# A nanobody against a Sphaerotilaceae GAF domain-containing protein

The surface covered by the nanobody took in short helices, strands and the loops between them, on a GAF domain-containing protein from Sphaerotilaceae. All structures were computed, and calculation, not experiment, decided whether a change strengthened, weakened or maintained binding.

Target sequence: MDELTEAGWAMQPAPIPPDDIERLVALWDTGLLDTPPAAVFDRITRSVAVRLRVPMAAVTLVDQHRQWFLSRVGLPMAQTPRDISFCGHAVAQRRPLCVSDTHVDLRFAGNPLVMGPPYIRAYVAVPLMDEAHHALGTLCAMDNRVRDFSANEQQLLQRYARALQQLILR

Starting nanobody: QVQLVESGGGLVQVGGSLRLSCVVSGSTFGISAMGWYRQAPGKRREMVADISSSGRTIYAGSVKGRFTISRDNAKKTSYLQMNNVKPEDTGVYYCRLIAFGDYWGQGTQVTVSS

Co-folded model of the target and the binder:
């Protein structure tokens, strides 16, 4: 039983990937953390929210102890602790993460972001990869209702993620 | 309002020990990471040790094996045990809470004398 479970949170903390040190150096080298909002990123997150018809979308960067939102739609906070992040799981597995119902997923059912605001019930994310294949964060969409994201919707998110990667790697 | 209060600083002889404490008022301690940073005069603030909400620790190379970070979630407190201190450990020590925001304490002075 981990410390989060012992603290009363029935969830699994985001795993630490084996390349995390190199990954974090690559992330820090982008210079994007703690920068002000930028229209170029916000246009992508707003488009994702509209096209997937979701109330919440974000560009996340997974820092050492936090996920920080480079862009966000429908989320009231600028960051969360890393251990409770959904996108930390996507970063660790280095492939898309799709959760149709957080209440029946052992990783997330008791997560503070599920049991309290923003009440995430469904989640889909694509990791944002650099040229060395480090997963720096995600492009994600979230709903407060159960949602099966279709293959076409996931492909759309992938296309936005590729555009976003070009902006970040510039 | 999240507040962080450090205590335990002071004068310590080379080779001696100190324990720093950081008490956090706020409801998010158990899911948050804690850190200790230090700043010597004329230098940038540097990380000394971090501890995640799940208890994973990271140390700066200059303190590894001498310093131990710990946390007590029931008391909402982070500790930095400083053993075998060296003159280069002199500085102001700040605790940091990494939660839905980034929060810093006011700092506590540690002075290592021979």
């Amino acid at each position: 039983m981990d410390e989060l479970t012992e603290a009363g949170w029935a969830m699994q903390p985001a795993p630490i990937p084996p390349d995390d040190i190199e990954r974090l150096v690559a992330l820090w080298d982008t210079g994007l953390l703690d920068t002000p909002p930028a229209a170029v990123f916000d246009r992508i997150t707003r488009s994702v929210a509209v096209r997937l018809r979701v109330p919440m979308a974000a560009v996340t960067l997974v820092d050492q102890h936090r996920q920080w939102f480079l862009s966000r739609v429908g989320l009231p906070m600028a960051q969360t602790p890393r251990d409770i992040s959904f996108c930390g799981h996507a970063v660790a597995q280095r492939r898309p993460l799709c959760v149709s119902d957080t209440h029946v997923d052992l990783r997330f059912a008791g997560n503070p972001l599920v049991m309290g605001p923003p009440y995430i019930r469904a989640y889909v994310a694509v990791p944002l990869m650099d040229e060395a294949h480090h997963a720096l964060g995600t492009l994600c969409a979230m709903d407060n209702r159960v949602r099966d994201f279709s293959a076409n919707e996931q492909q759309l998110l992938q296309r936005y993620a590729r555009a976003l990667q070009q902006l970040i790697l510039r | 309002q999240v507040q962080l209060v450090e205590s335990g600083g002071g004068l310590v002889q080379v080779g001696g020990s100190l324990r720093l404490s950081c008490v956090v008022s706020g409801s998010t301690f158990g899911i948050s990471a804690m850190g200790w940073y230090r700043q010597a005069p004329g230098k940038r603030r540097e990380m000394v040790a971090d501890i995640s909400s799940s208890g994973r620790t990271i140390y700066a190379g200059s303190v590894k094996g001498r310093f131990t970070i710990s946390r007590d979630n029931a008391k909402k407190t982070s500790y930095l045990q400083m053993n075998n201190v060296k003159p280069e450990d002199t500085g102001v020590y700040y605790c940091r809470l990494i939660a839905f925001g980034d929060y810093w304490g006011q700092g506590t002075q540690v002075t290592v004398s021979s």

Numbering runs sequentially along each chain, without an antibody scheme. At the start, CDR1 rested I31 against the target's W9, I84 and P112. CDR2 met target H65 through D50, and target D83 through S53, S54 and R56. CDR3 followed target Q79 and set F100 among M77, T80, P81, I84 and L113. Each mutant was built from the best design so far and compared with it. All changes were in the binder.

## CDR1 and the CDR3 edge

M to V at position 34: predicted binding improved over the starting design. Neither residue held a lasting contact with the target, so the interface offered no explanation. This position usually faces a nanobody's core, where a compact, branched valine may have supported CDR1 differently. V34 was kept.

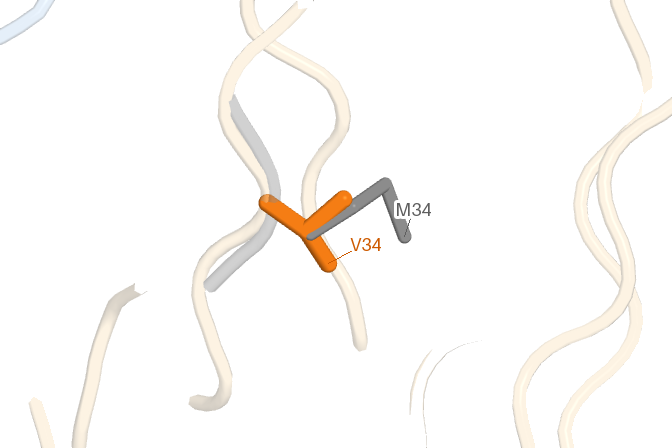
M to V at position 34, with no target residue near enough to draw; close-ups show old side chains in gray, new ones in orange and target residues in blue. The close-ups each come from a single predicted structure, whose polar contacts are dashed; the text follows the consensus of the predictions, so the two can differ.

Modelled binding with T to N at position 28, G to R at 30 and G to Y at 101 improved. Position 28 stayed clear of the target, and R30 grazed target W9 where glycine had grazed D2. G101 had hydrogen-bonded to target Q79 through its backbone, whereas Y101 lay against A78 and bonded to the backbone of P76. Binder F100 gained backbone bonds to A78 and Q79, and S54 another bond to D83, although I31 left P81. A better-seated CDR3 was a plausible cause, but no change was isolated. All three were carried forward.

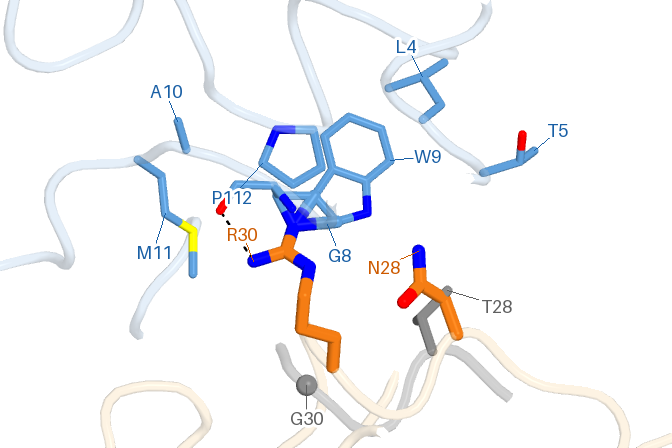
G to R at position 30 and T to N at 28, near target W9, M11 and P112.

When we introduced N to M at position 28, R to M at 30 and Y to F at 101, the prediction was looser binding. Neither methionine engaged the target. F101 leaned on target M77 and A78 but, lacking a hydroxyl, made no bond to P76. Binder S53 also lost its backbone bond to D83, and I31 traded P112 for P81. The cost could not be assigned to one change, and the mutant was dropped.

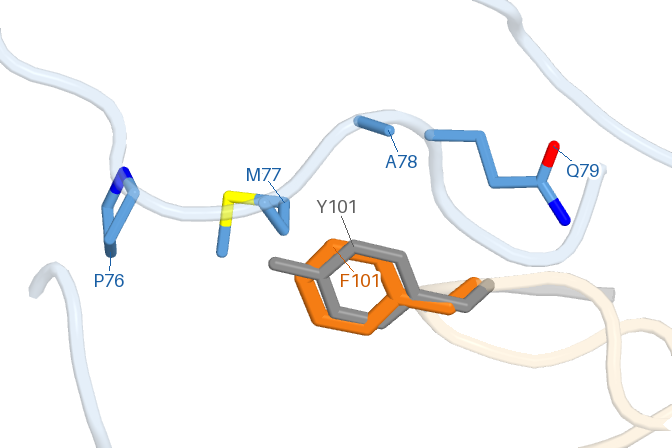
Y to F at position 101, beside target P76, M77, A78 and Q79.

For predicted binding, R to H at position 30, S to N at 54 and R to G at 96 were together very harmful. No reliable complex emerged, so new contacts could not be read. S54 had touched target P13 and bonded to D83 through both backbone and side chain, an arrangement asparagine might not fit. Glycine at 96 could also have loosened the base of CDR3.

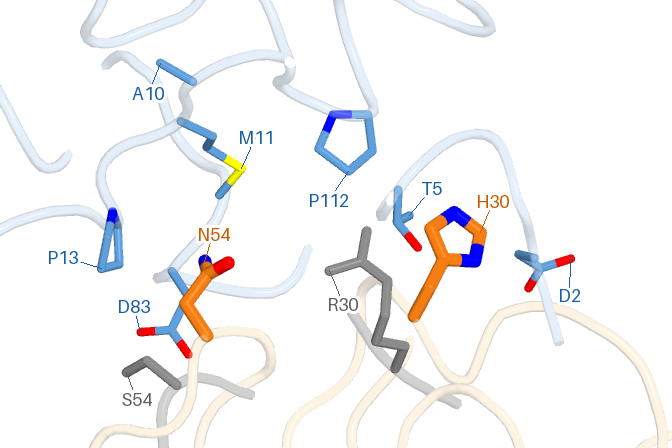
R to H at position 30 and S to N at 54, with target M11, P13, D83 and P112.

We computed S to A at position 32 against the best design so far, and the outcome was flat for binding. Both small side chains only brushed target P81, suggesting that the hydroxyl contributed little. S32 stayed.

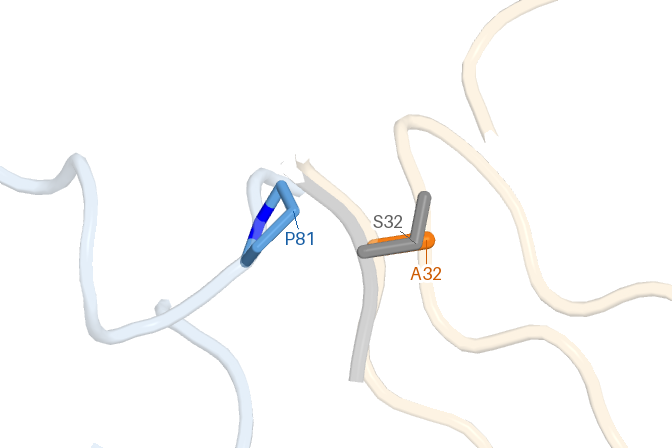
S to A at position 32, next to target P81.

We evaluated R to I at position 30, and the predicted verdict was neutral. Isoleucine gave up the faint contact with target W9 and made no other. Neither that touch nor the positive charge seemed to matter much, and R30 was retained.

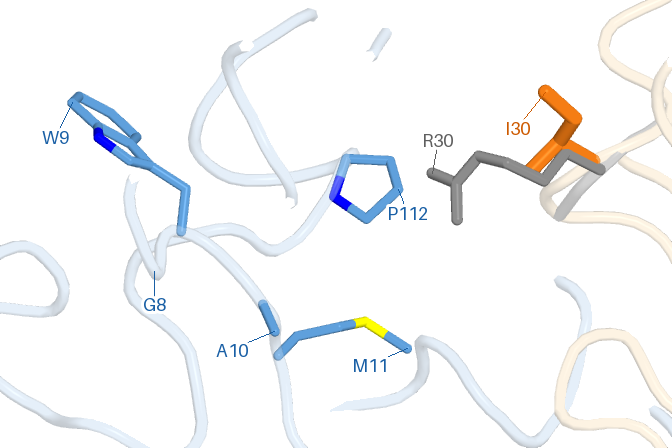
R to I at position 30, near target W9, M11 and P112.

## CDR3 and CDR2, from H65 to I84

R to A at position 96: predicted binding deteriorated. R96 had sat near target R66, so removing a like charge might have been expected to help. However, A96 contacted nothing, binder F100 lost its backbone bonds to A78 and Q79, and I31 moved from P112 to P81. The arginine may have helped shape CDR3, a role that its target contacts would not reveal. It was kept.

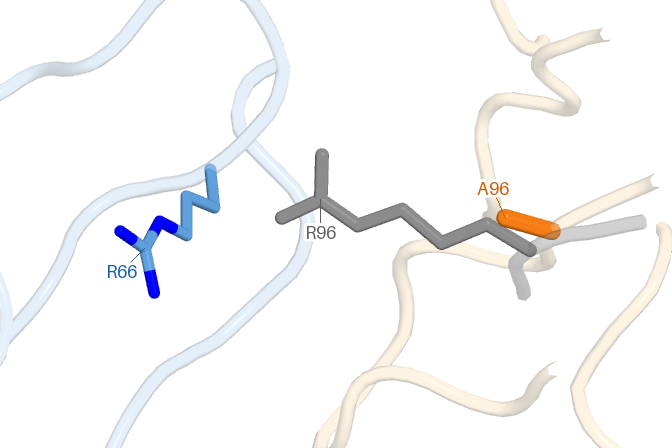
R to A at position 96, opposite target R66.

Modelled binding with D to S at position 50, I to N at 98 and F to S at 100 worsened sharply, and the binder could not be placed with confidence. D50 had hydrogen-bonded to target H65, I98 had rested on H65 and R66, and F100 had covered the patch around M77 and I84. Smaller or more polar replacements probably removed too much of this fit at once.

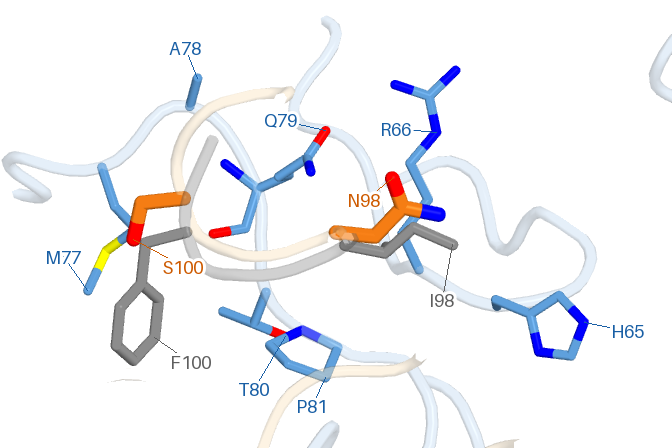
F to S at position 100 and I to N at 98, laid onto the earlier design's pose, with target H65, R66, M77 and P81.

With R to Q at position 30, A to Q at 99 and F to V at 100, what we saw was much looser predicted binding. Q30 made no lasting contact, and Q99 preserved the backbone bond to target Q79. V100 reached only M77, losing T80, P81, I84, L113 and the backbone bonds to A78 and Q79. Binder Y101 came away from P76 and A78, while R56 gained a bond to the A14 backbone. Valine was probably too short to replace the ring.

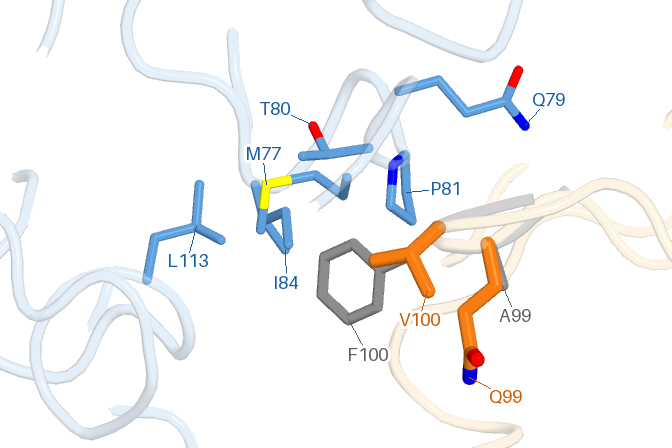
F to V at position 100 and A to Q at 99, with target M77, Q79, I84 and L113.

For binding to the target, S to L at position 32, S to D at 53 and R to K at 56 were predicted to be severely detrimental. The model found no trustworthy pose. S53 had hydrogen-bonded to target D83, so aspartate there would have put two negative charges together. Leucine might also have crowded target P81, and lysine might have fitted I16 less well than arginine.

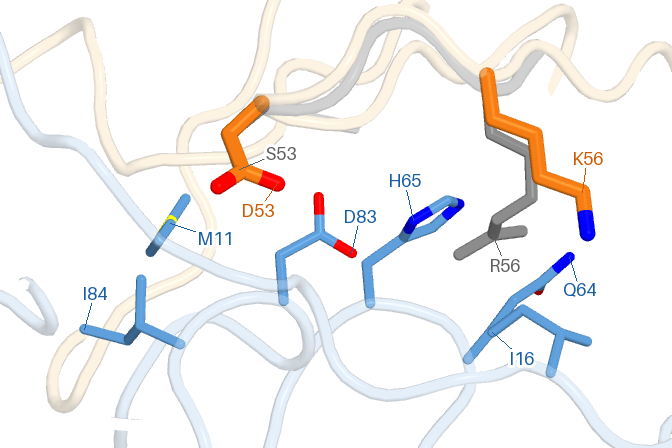
R to K at position 56 and S to D at 53, laid onto the earlier design's pose, with target I16, H65 and D83.

We computed N to S at position 28, A to D at 99 and F to I at 100, and the outcome was strongly negative for binding. S28 remained out of contact, and D99 kept the backbone bond to target Q79. Like valine, I100 touched only M77, and Y101 again lost P76 and A78. Hydrophobicity alone appeared insufficient at 100, although the new charge at 99 may have shared the blame.

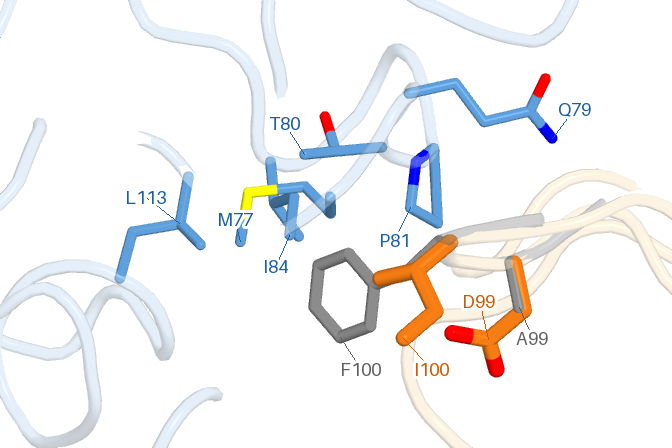
F to I at position 100 and A to D at 99, with target M77, Q79, I84 and L113.

We assessed D to N at position 50, R to G at 56 and F to L at 100, and the computed verdict was a large loss. N50 preserved the contacts with target H65, but G56 gave up I16. L100 held M77, T80 and the backbone bonds without reaching P81, I84 or L113. The pose shifted, separating binder I31 from I84 and A33 from H65. Lost side-chain bulk in two loops was a likely cause.

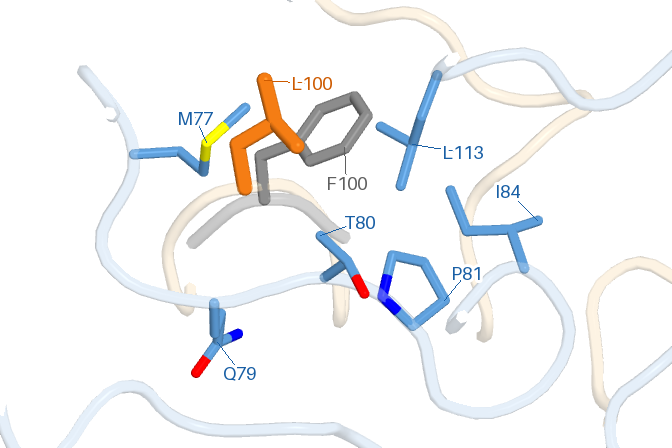
F to L at position 100, with target M77, T80, P81, I84 and L113.

Y to W at position 101: predicted binding held steady. Tryptophan replaced the hydrogen bond to target P76 with broader packing across P76, M77 and A78. This edge evidently had room for a larger ring but did not reward it, and Y101 stayed.

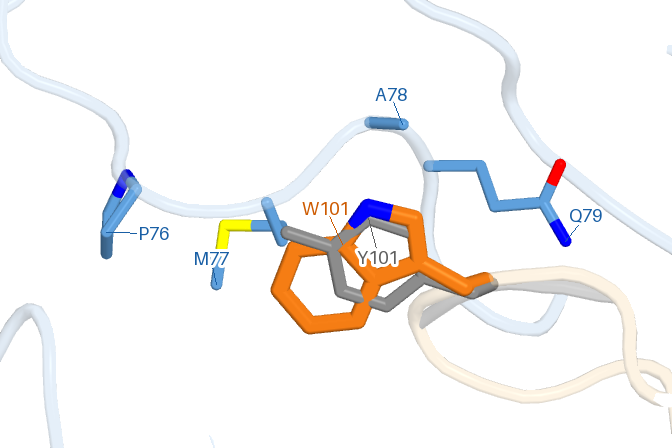
Y to W at position 101, beside target P76, M77 and A78.

Expected binding with R to A at position 56, I to T at 58 and F to Q at 100 worsened greatly. A56 lost target I16, and binder S54 lost a bond to D83. T58 hydrogen-bonded to target Q64, which isoleucine had simply rested against. Q100 kept only M77 and a backbone bond to Q79. A flexible amide was probably a poor match for this largely nonpolar patch.

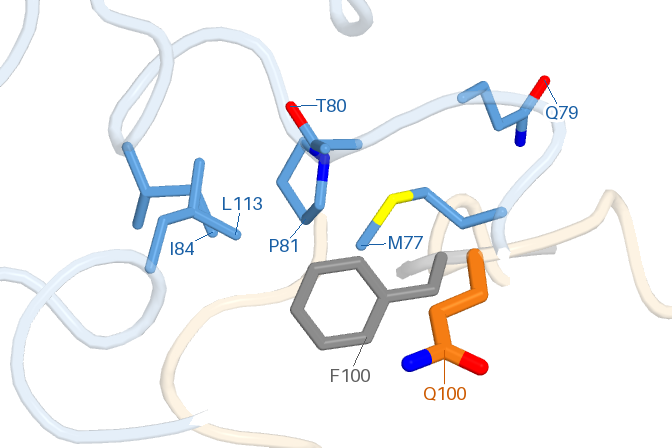
F to Q at position 100, with target M77, Q79, I84 and L113.

## Around Q64 and Q79

When we introduced S to G at position 54, I to L at 58 and A to K at 99, the model gave far looser binding. G54 retained the backbone bond to target D83 but lost the hydroxyl bond and the contact with P13. L58 only skimmed Q64. K99 still bonded to Q79 through its backbone, and binder R30 picked up target E6. With F100 unchanged, the loss may have come from a weaker CDR2 grip, the added charge at 99, or both.

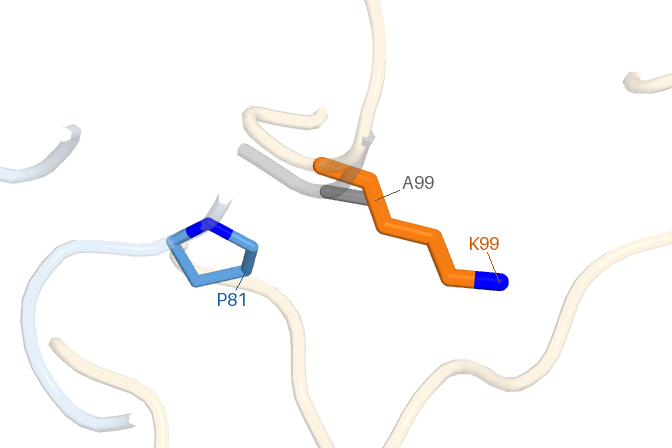
A to K at position 99, near target P81.

For modelled binding, N to D at position 28, I to L at 58 and D to P at 102 were harmful. D28 made no contact, and L58 again scarcely reached target Q64. D102 had formed a salt bridge with target R66 and a hydrogen bond to Q79. Proline could supply neither, and F100 lost its backbone bond to A78. Removing that charge pair was a plausible contributor.

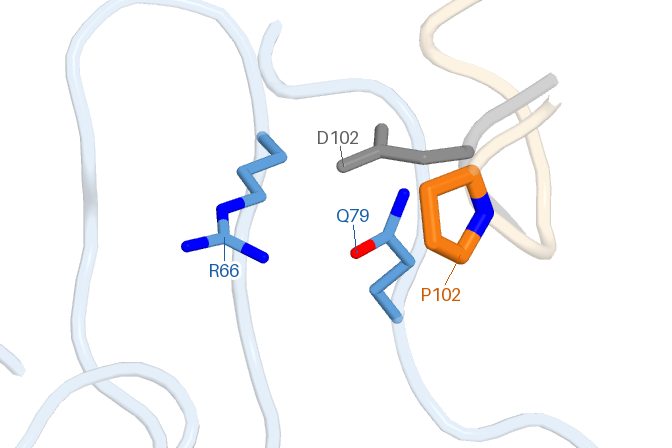
D to P at position 102, with target R66 and Q79.

We computed Y to K at position 101, and the outcome for binding was essentially unchanged. Lysine merely grazed target Q79. The contacts with P76 and A78 disappeared, as did the F100 backbone bonds to A78 and Q79. The contacts did not explain this tolerance, which cautioned against attributing earlier outcomes to those bonds alone. Y101 remained.

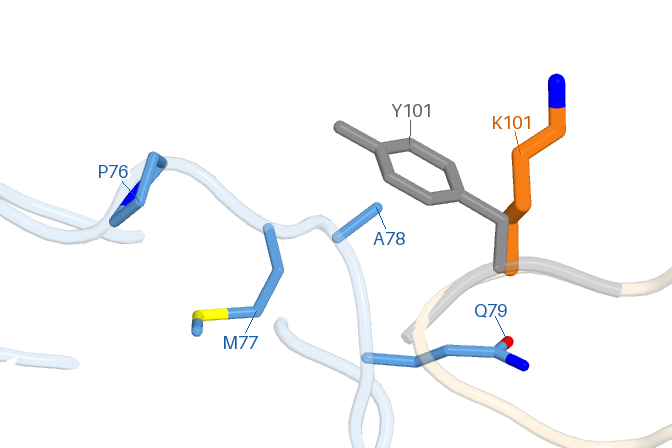
Y to K at position 101, beside target P76, A78 and Q79.

We evaluated R to Q at position 30, I to T at 58 and A to L at 99, and the predicted verdict was a gain. Q30 settled against target W9, which arginine had only brushed. T58 offered polar Q64 a hydrogen bond, and L99 maintained the backbone bond to Q79. Binder D102 came near the like-charged target D34. Q30 and T58 had each appeared in much poorer mutants, both lacking F100, which may have masked any benefit. No single change could be credited, and all three were kept.

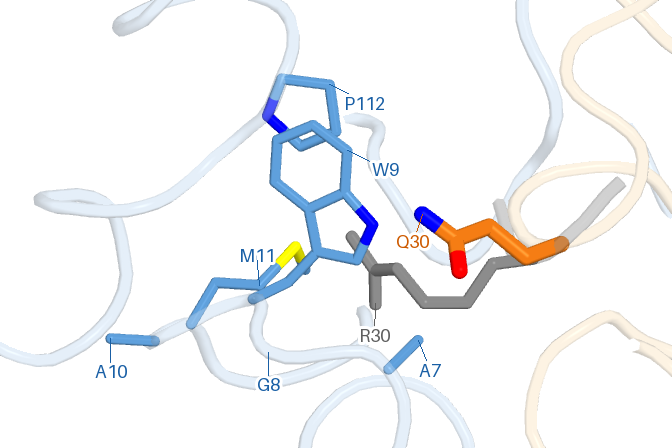
R to Q at position 30, near target W9, M11 and P112.

## What the target wants from a binder

That last mutant was the best overall. It carried N28, Q30, V34, T58, L99 and Y101, and was predicted to bind far better than the start, with a confidently modelled interface.

Final nanobody: QVQLVESGGGLVQVGGSLRLSCVVSGSNFQISAVGWYRQAPGKRREMVADISSSGRTTYAGSVKGRFTISRDNAKKTSYLQMNNVKPEDTGVYYCRLILFYDYWGQGTQVTVSS

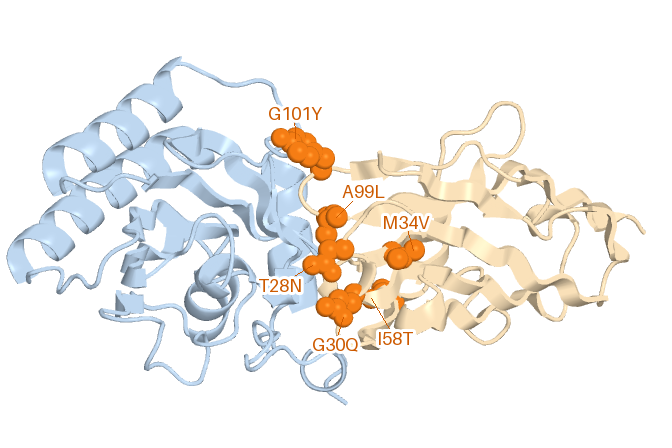
The final complex, with the target in pale blue, the binder in pale orange and side chains that differ from the start as orange spheres.

The predictions favored phenylalanine at binder position 100, spanning target M77, T80, P81, I84 and L113. Every mutant replacing it fared far worse, though each carried other changes. Around target D83, they favored small hydrogen-bond donors at 53 and 54, with R56 supplying a salt bridge and contact with I16. D102 complemented target R66, and R96 was worth keeping despite its charge.

The favored design also set I31 against target W9, I84 and P112, and A33, D50 and I98 against H65. Valine at 34 helped on its own, whereas Q30, T58 and L99 were supported only as a group. Position 101 accepted tyrosine, tryptophan or lysine, and single changes at 30 and 32 made little difference.

On these predictions, a designer should avoid smaller or polar residues at 100, an acid facing target D83, the loss of the hydroxyl at 54 or the charge at 102, and truncation of R56 or R96. Of those warnings, only the one for R96 rested on an isolated change.